# A nanobody against a Niabella response regulator receiver protein

The starting design was a nanobody seated against a helical patch and adjoining loops of a response regulator receiver protein from Niabella. Nothing was assayed: every structure and every effect on binding is a model's prediction.

Target sequence: MKTGKEIFIVDDDSIHRLLMSKLFARQNKGYKLDFFENGQKAMDVLETAIADNPSGIPDIILLDIEMPVMNGWQFMNKYRLLPPEIKDRISVYMVSSSFSDEDQERVKSYPEIVDYIVKPLRIEKIIELMN

Starting nanobody: DVQLVESGGGLVQAGGSLRLSCAASGFTFSSHIMYWGRQAPGKGREWVSGIDPGSSITAYASSVKGRFTISRDNAKNTLYLQMNNLKPEDTALYYCARDIYGLIRGRTTFRIHWGQGTQVTVSS

In silico complex, binder last:
């Protein structure tokens, strides 16, 4: 049962995933969080949802750049091939542990990416992402 | 005028193969993500496959993965779909498509431009 926005949190850092879980829970808005340790696991679930379970398509993806198996850029290169009507439903944010001019410039080449966020996410930013 | 014209459809026995082509004109083909979609009788359109401008990355619906191969020839402005091991469930009108995006109130919005379609019928 979906009672609020569904967020994919794609990050190989278990401490960051725990912090996000606590931070979203404090909002008490009924958010559904799905955690993925790399881009490939998130992509597999997304592709399955598109085919078989449209209710499993997230509203927001918080996508870490540096991850094993499939990093954030590799995820985006595959993500951009997905159906446009699905991409229109999802807000994708790139997330990084540090500021990088190169990464910020690269984000501009992806119309699918809403914004670039440096960790840690503050409560004000979470409120902004949720509207 | 943007035009996407599909060809190569037809009647084929289950287990057989077909290769679809899509001739594109009216836009810079080499700079666009391209898709194949299909519509089975009495059903809505279903995304089948996508390919990036440089042909380095492809994506497939789970129902066709391993059997279908998307490709493109940017010099000829042509998109292809190689379909192997066809099943009766693959019977559909197949469409070539491209992505279009723009900004509406500061938000990126994605739209699809579809071709006319080519019929594929797989008999058992």

Numbering runs sequentially along each chain, without an antibody scheme. The binder's I33, Y35, W47, I57 and A59 gathered around target L81 and its neighbours, while framework K65 formed a salt bridge with target E47. In CDR3, Y101 and T108 met target P111, I112 rested on target P84, and F110 lay among target P84, K87, D88, P111 and E112.

## 1. Y101V

In the Y101V variant, predicted recognition of the target was better. Valine lay against target P111 as tyrosine had, so that contact apparently needed no ring. Binder Y35 lost its hydrogen bond to the backbone of target R80, and the contacts leave the gain unexplained. This became the working design.

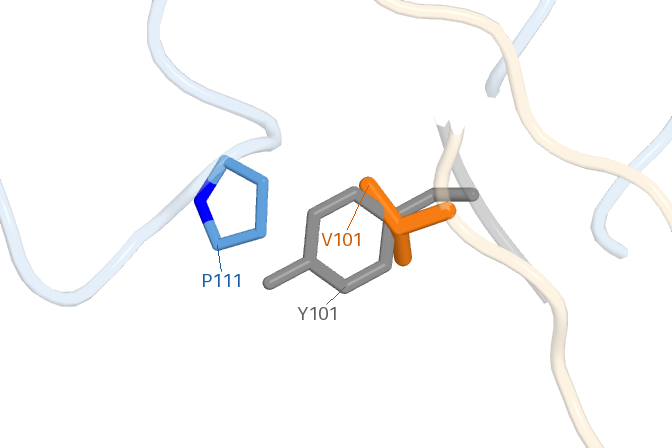
Y101V beside target P111, with the old side chain gray, the new one orange and the target's residues blue. Each close-up shows one of several predicted models, with close polar atoms joined by dashes; the discussion ignores those that don't recur across predictions.

## 2. F110T/I112T

Modeling suggested that, upon F110T/I112T, the binder lost much of its affinity. These CDR3 residues had both covered target P84, with F110 also reaching target K87, P111 and E112. The variant could not be placed reliably, perhaps because two small polar threonines offered too little surface. It was dropped.

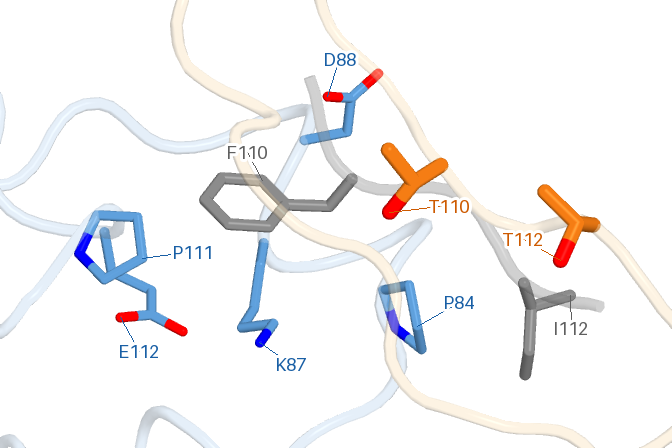
F110T/I112T laid onto the earlier pose, with target P84, K87, D88, P111 and E112.

## 3. G50F/T108W

For G50F/T108W, the takeaway was that predicted binding deteriorated sharply. G50 in CDR2 had grazed target L81, and T108 in CDR3 had rested on target P111. With both replaced by aromatics, no convincing pose emerged. Crowding is plausible, though the pair cannot show where, and neither swap was kept.

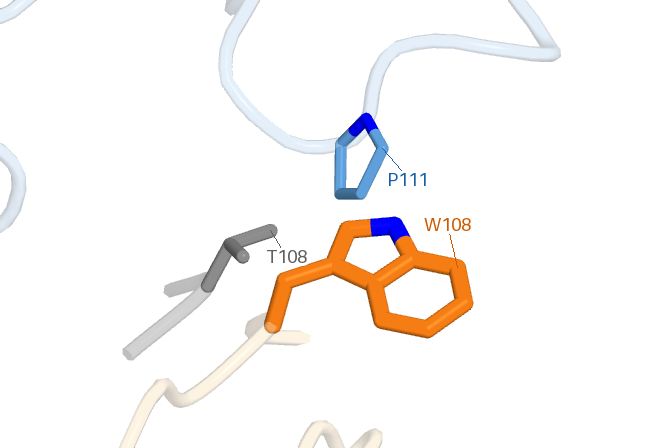
T108W laid onto the earlier pose, beside target P111.

## 4. T109N

The T109N variant looked, in the model, like a worse binder than the working design. Threonine in CDR3 had only brushed target D88, whereas asparagine hydrogen-bonded to it and binder F110 also settled against it. These added contacts do not explain the decline. T109 stayed.

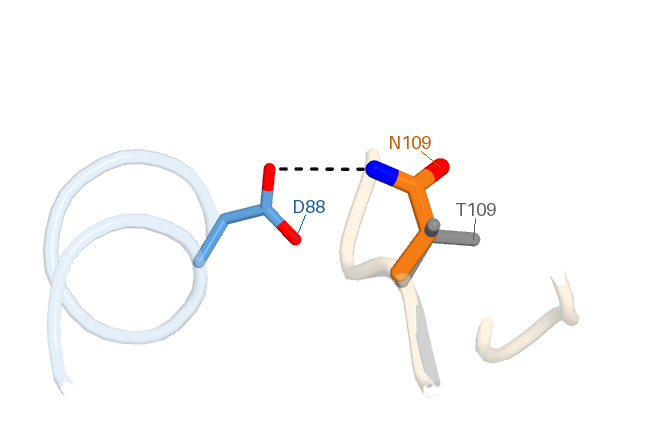
T109N beside target D88.

## 5. A59F/F110D

In the A59F/F110D variant, computed recognition was far poorer. F59 in CDR2 spread from target L81 onto L82 and P83, but D110 held none of the old phenylalanine's contacts. The pose shifted: binder W47 picked up target P84 and E85, K65 lost its salt bridge, and V101 and T108 left target P111. An acid may be unwelcome near target D88 and E112, although the new ring could also have moved the binder. Both swaps were discarded.

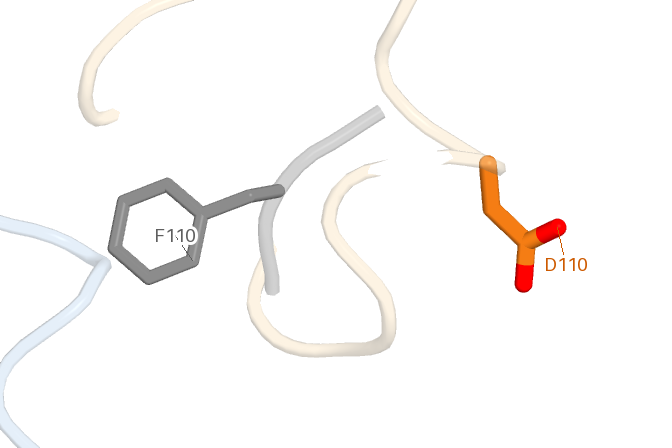
F110D, with the old binder laid onto the new pose and no target residue close enough to draw.

## 6. I57T/F110R

Upon I57T/F110R, the binder was predicted to gain affinity. T57 in CDR2 kept target K78 and L81 but let go of N77. R110 stayed on target P111 and formed a salt bridge with target E112, while both it and binder Y35 came off target P84. The new charge pair may have outweighed repulsion from nearby target R80 and K87, though this variant did not separate the swaps. Both entered the working design.

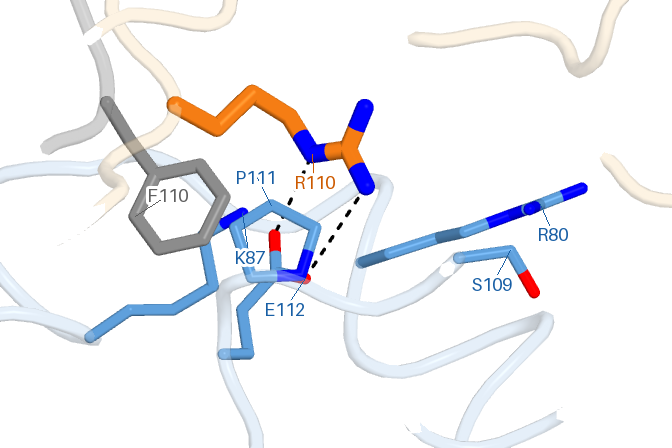
F110R, with the old binder laid onto the new pose, among target R80, K87, S109, P111 and E112.

## 7. S56T

With S56T, modelled binding held steady. Neither serine nor threonine made lasting contact with the target from this CDR2 position, so the extra methyl presumably had nothing to engage. The working design kept S56.

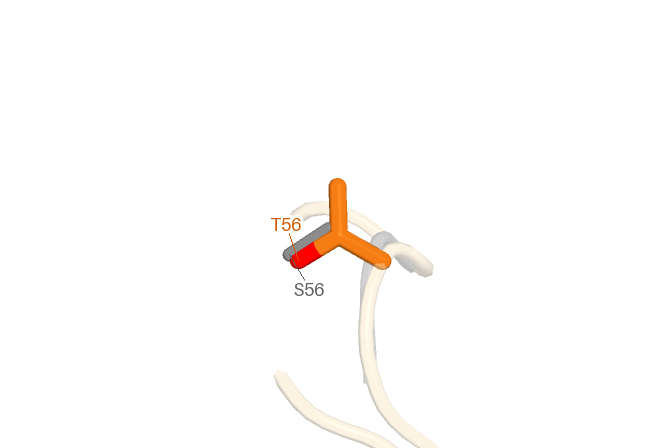
S56T, with no target residue close enough to draw.

## 8. D52N

The D52N variant was predicted to be a far worse binder than the working design. Aspartate in CDR2 had lightly touched target R80 and L81; asparagine grazed only L81. Binder W47 lost a hydrogen bond to the backbone of target L81, while R110 gained contact with target P84. Since the swap preserves size but removes charge, an attraction to target R80 may have mattered. D52 was retained.

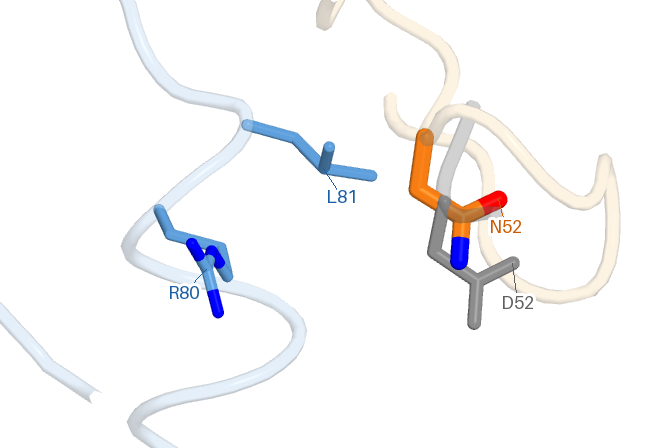
D52N beside target R80 and L81.

## 9. G50V

In the G50V variant, predicted recognition was much poorer. Glycine had sat at the edge of contact with target L81, and valine left the binder without a dependable pose. Together with the earlier variant carrying phenylalanine here, this suggests little room for a side chain. Glycine stayed.

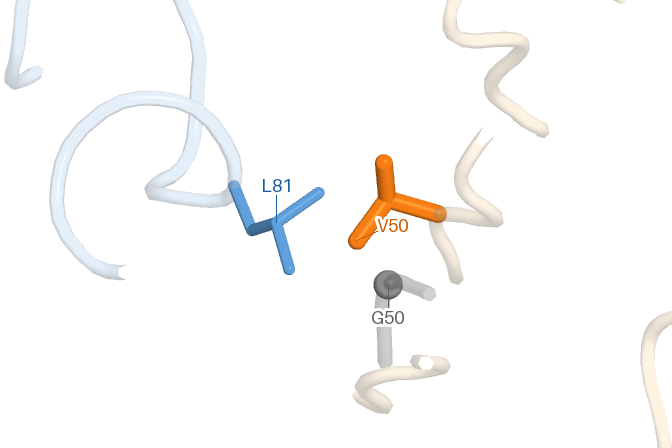
G50V beside target L81.

## 10. T108I/I112A

Modeling suggested that T108I/I112A cost the binder affinity. I108 met target P111 as threonine had, but A112 scarcely reached target P84, which isoleucine had covered. Binder Y35 regained contact with that proline. Lost nonpolar packing at binder position 112 is a reasonable reading, though the other swap may have contributed. The pair was set aside.

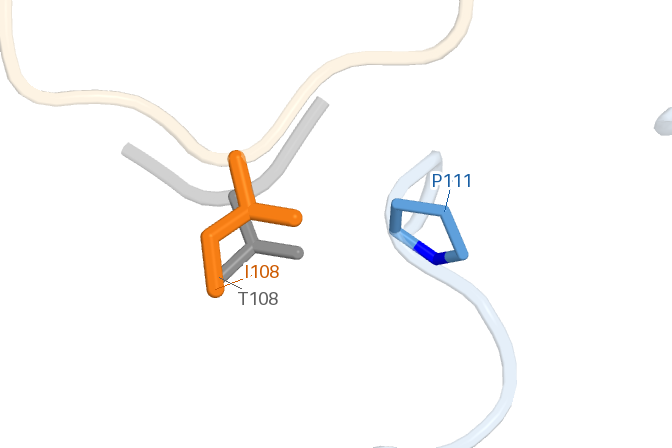
T108I beside target P111.

## 11. T57Y/V101I

The takeaway for T57Y/V101I was that predicted binding improved. Y57 lay against target N77 and K78, where threonine had met K78 and L81. I101 only skimmed target P111, and binder T108 lost its contact there. A broad ring may suit the long lysine side chain on this helix, but neither swap can be credited alone. Both were carried into the working design.

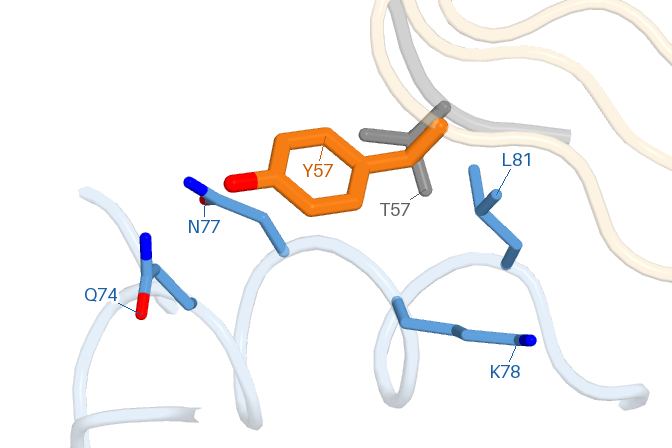
T57Y with target Q74, N77, K78 and L81.

## 12. R107K/R111I

In the model, R107K/R111I looked neither better nor worse than the working design. In CDR3, R107 had brushed target P111, I113 and V114, and R111 had formed a salt bridge with target D88. Neither replacement held a contact, but binder S62 met target A51 and I101 closed onto target P111. The bridge was apparently dispensable or compensated for. Both arginines stayed.

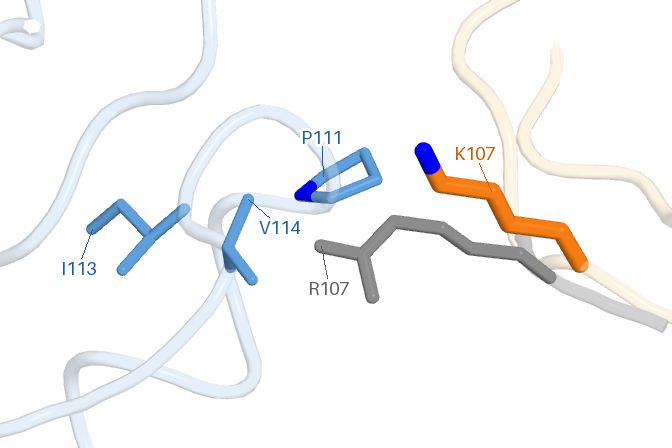
R107K with target P111, I113 and V114.

## 13. Y57T/R110F

In the Y57T/R110F variant, computed recognition was poorer. T57 returned to target K78 and L81, and F110 to its broad seat on target P84, K87, D88, P111 and E112. Binder Y35 gained packing and T58 a backbone hydrogen bond, but the salt bridges to target E112 and D88 disappeared. The extra contacts seemingly could not replace what arginine and tyrosine supplied together, and the working design stood.

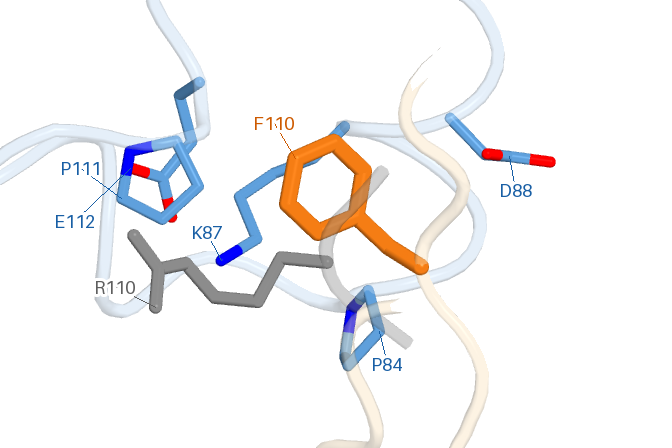
R110F, with the old binder laid onto the new pose, among target P84, K87, D88, P111 and E112.

## 14. D52Y

Upon D52Y, the binder lost a great deal of predicted affinity. Aspartate's light contact with target R80 and L81 gave way to a complex too uncertain to interpret. Lost charge would fit both this result and D52N, with bulk a possible further burden. The swap was rejected.

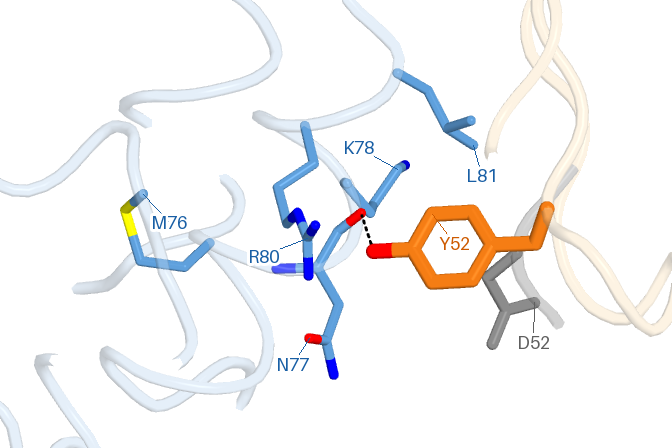
D52Y with target M76, N77, K78, R80 and L81.

## 15. R110L

For R110L, modelled binding deteriorated severely. Arginine had lain along target R80 and paired with E112; leucine met only target P84. Despite some new contacts elsewhere, binder W47 lost its hydrogen bond, Y57 left target K78, and R111 lost its salt bridge. This single swap showed how much the working design depended on R110, probably for its reach and charge, and arginine remained.

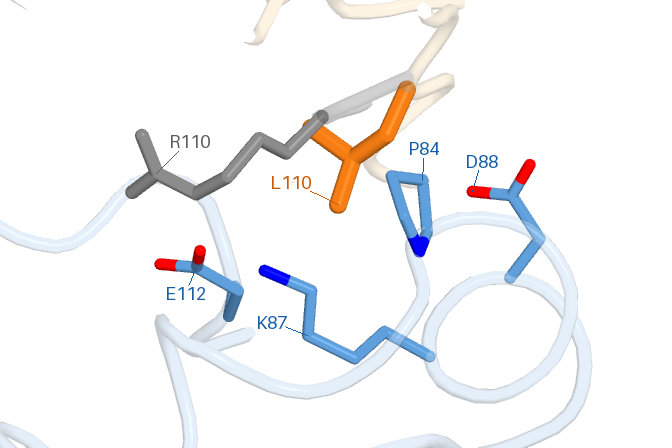
R110L, with the old binder laid onto the new pose, among target P84, K87, D88 and E112.

## 16. Y57R/R110Y

The Y57R/R110Y variant was computed to be a much worse binder than the working design. It replaced the ring on target N77 and K78 and the partner of target E112, and yielded no trustworthy pose. Tyrosine cannot supply that salt bridge, and R57 might be repelled by target K78. Neither was adopted.

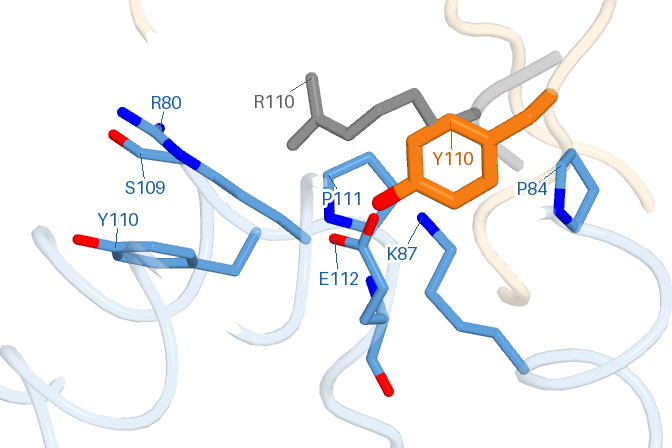
R110Y laid onto the earlier pose, among target residues including R80, P84, K87 and E112.

## 17. Y57Q/R110K

In the Y57Q/R110K variant, predicted recognition was far poorer. No reliable pose showed whether the contacts with target N77, K78 and E112 survived. Lysine keeps the charge but lacks arginine's flat guanidinium group, which may matter, though losing the tyrosine could equally be responsible. The working design was unchanged.

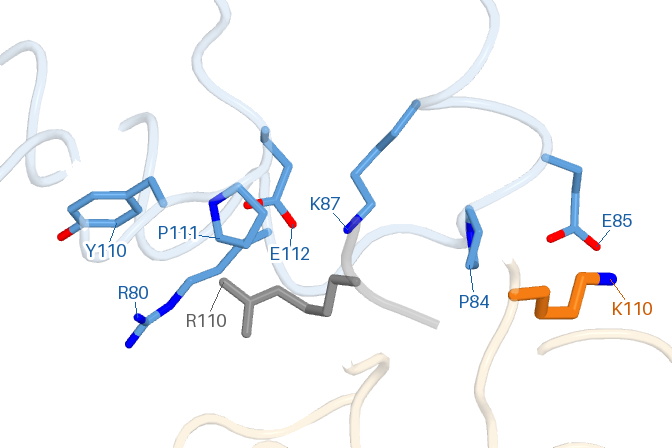
R110K laid onto the earlier pose, among target residues including R80, K87, P111 and E112.

## 18. D52W/R111Y

Modeling suggested that, upon D52W/R111Y, affinity fell steeply. The swaps removed the acid near target R80 and the partner of target D88, and the binder's placement became uncertain. Position 52 is the likelier culprit, since both single swaps there fared badly while a variant lacking binder R111 held steady. The pair was not kept.

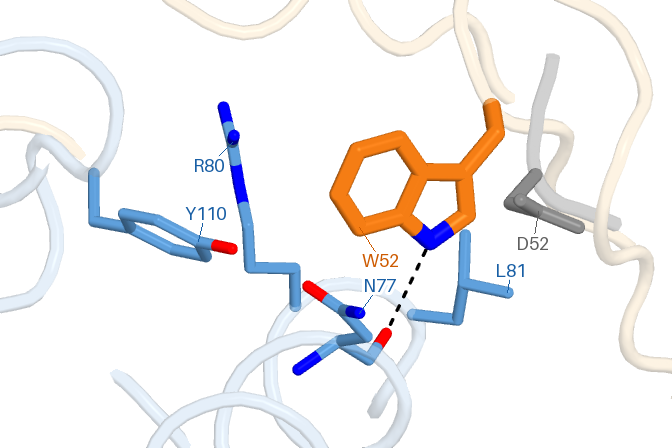
D52W with target N77, R80, L81 and Y110.

## The final design and what the target wants

The best design overall carried I57Y/Y101I/F110R relative to the start. It was predicted to bind far better, with a confidently modelled interface.

Final nanobody: DVQLVESGGGLVQAGGSLRLSCAASGFTFSSHIMYWGRQAPGKGREWVSGIDPGSSYTAYASSVKGRFTISRDNAKNTLYLQMNNLKPEDTALYYCARDIIGLIRGRTTRRIHWGQGTQVTVSS

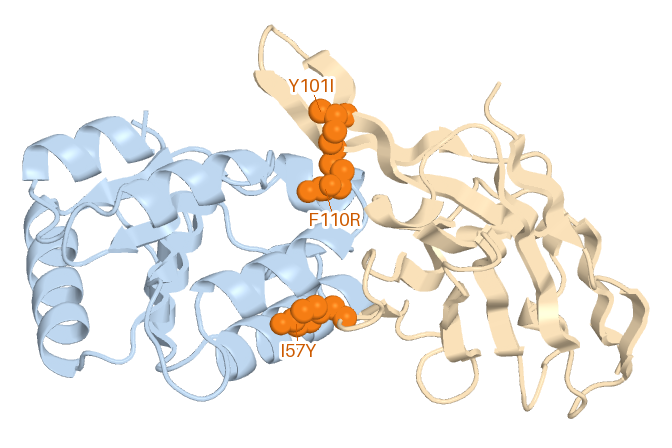
The whole final complex, with the target pale blue, the binder pale orange and the side chains that differ from the start as orange spheres.

The predictions favor nonpolar cover over the target's stretch from R80 to P84, supplied by binder I33, W47, A59 and I112, with W47 also hydrogen-bonding to the backbone of target L81. They favor tyrosine at binder position 57, against target N77 and K78, and an aliphatic residue at 101, although Y57 and I101 arrived together.

Around that core they favor charge pairing, above all binder R110 with target E112. Binder K65 pairs with target E47, and R111, apparently more replaceable, with target D88. Two lightly touching binder positions also matter: 50 is best left as glycine and 52 as aspartate.

The models argue against bulk at 50, a neutral residue at 52, exchanging the arginine at 110 and, less certainly, shrinking 112. They also caution against trusting an added contact alone, since a new hydrogen bond to target D88 came with weaker predicted binding.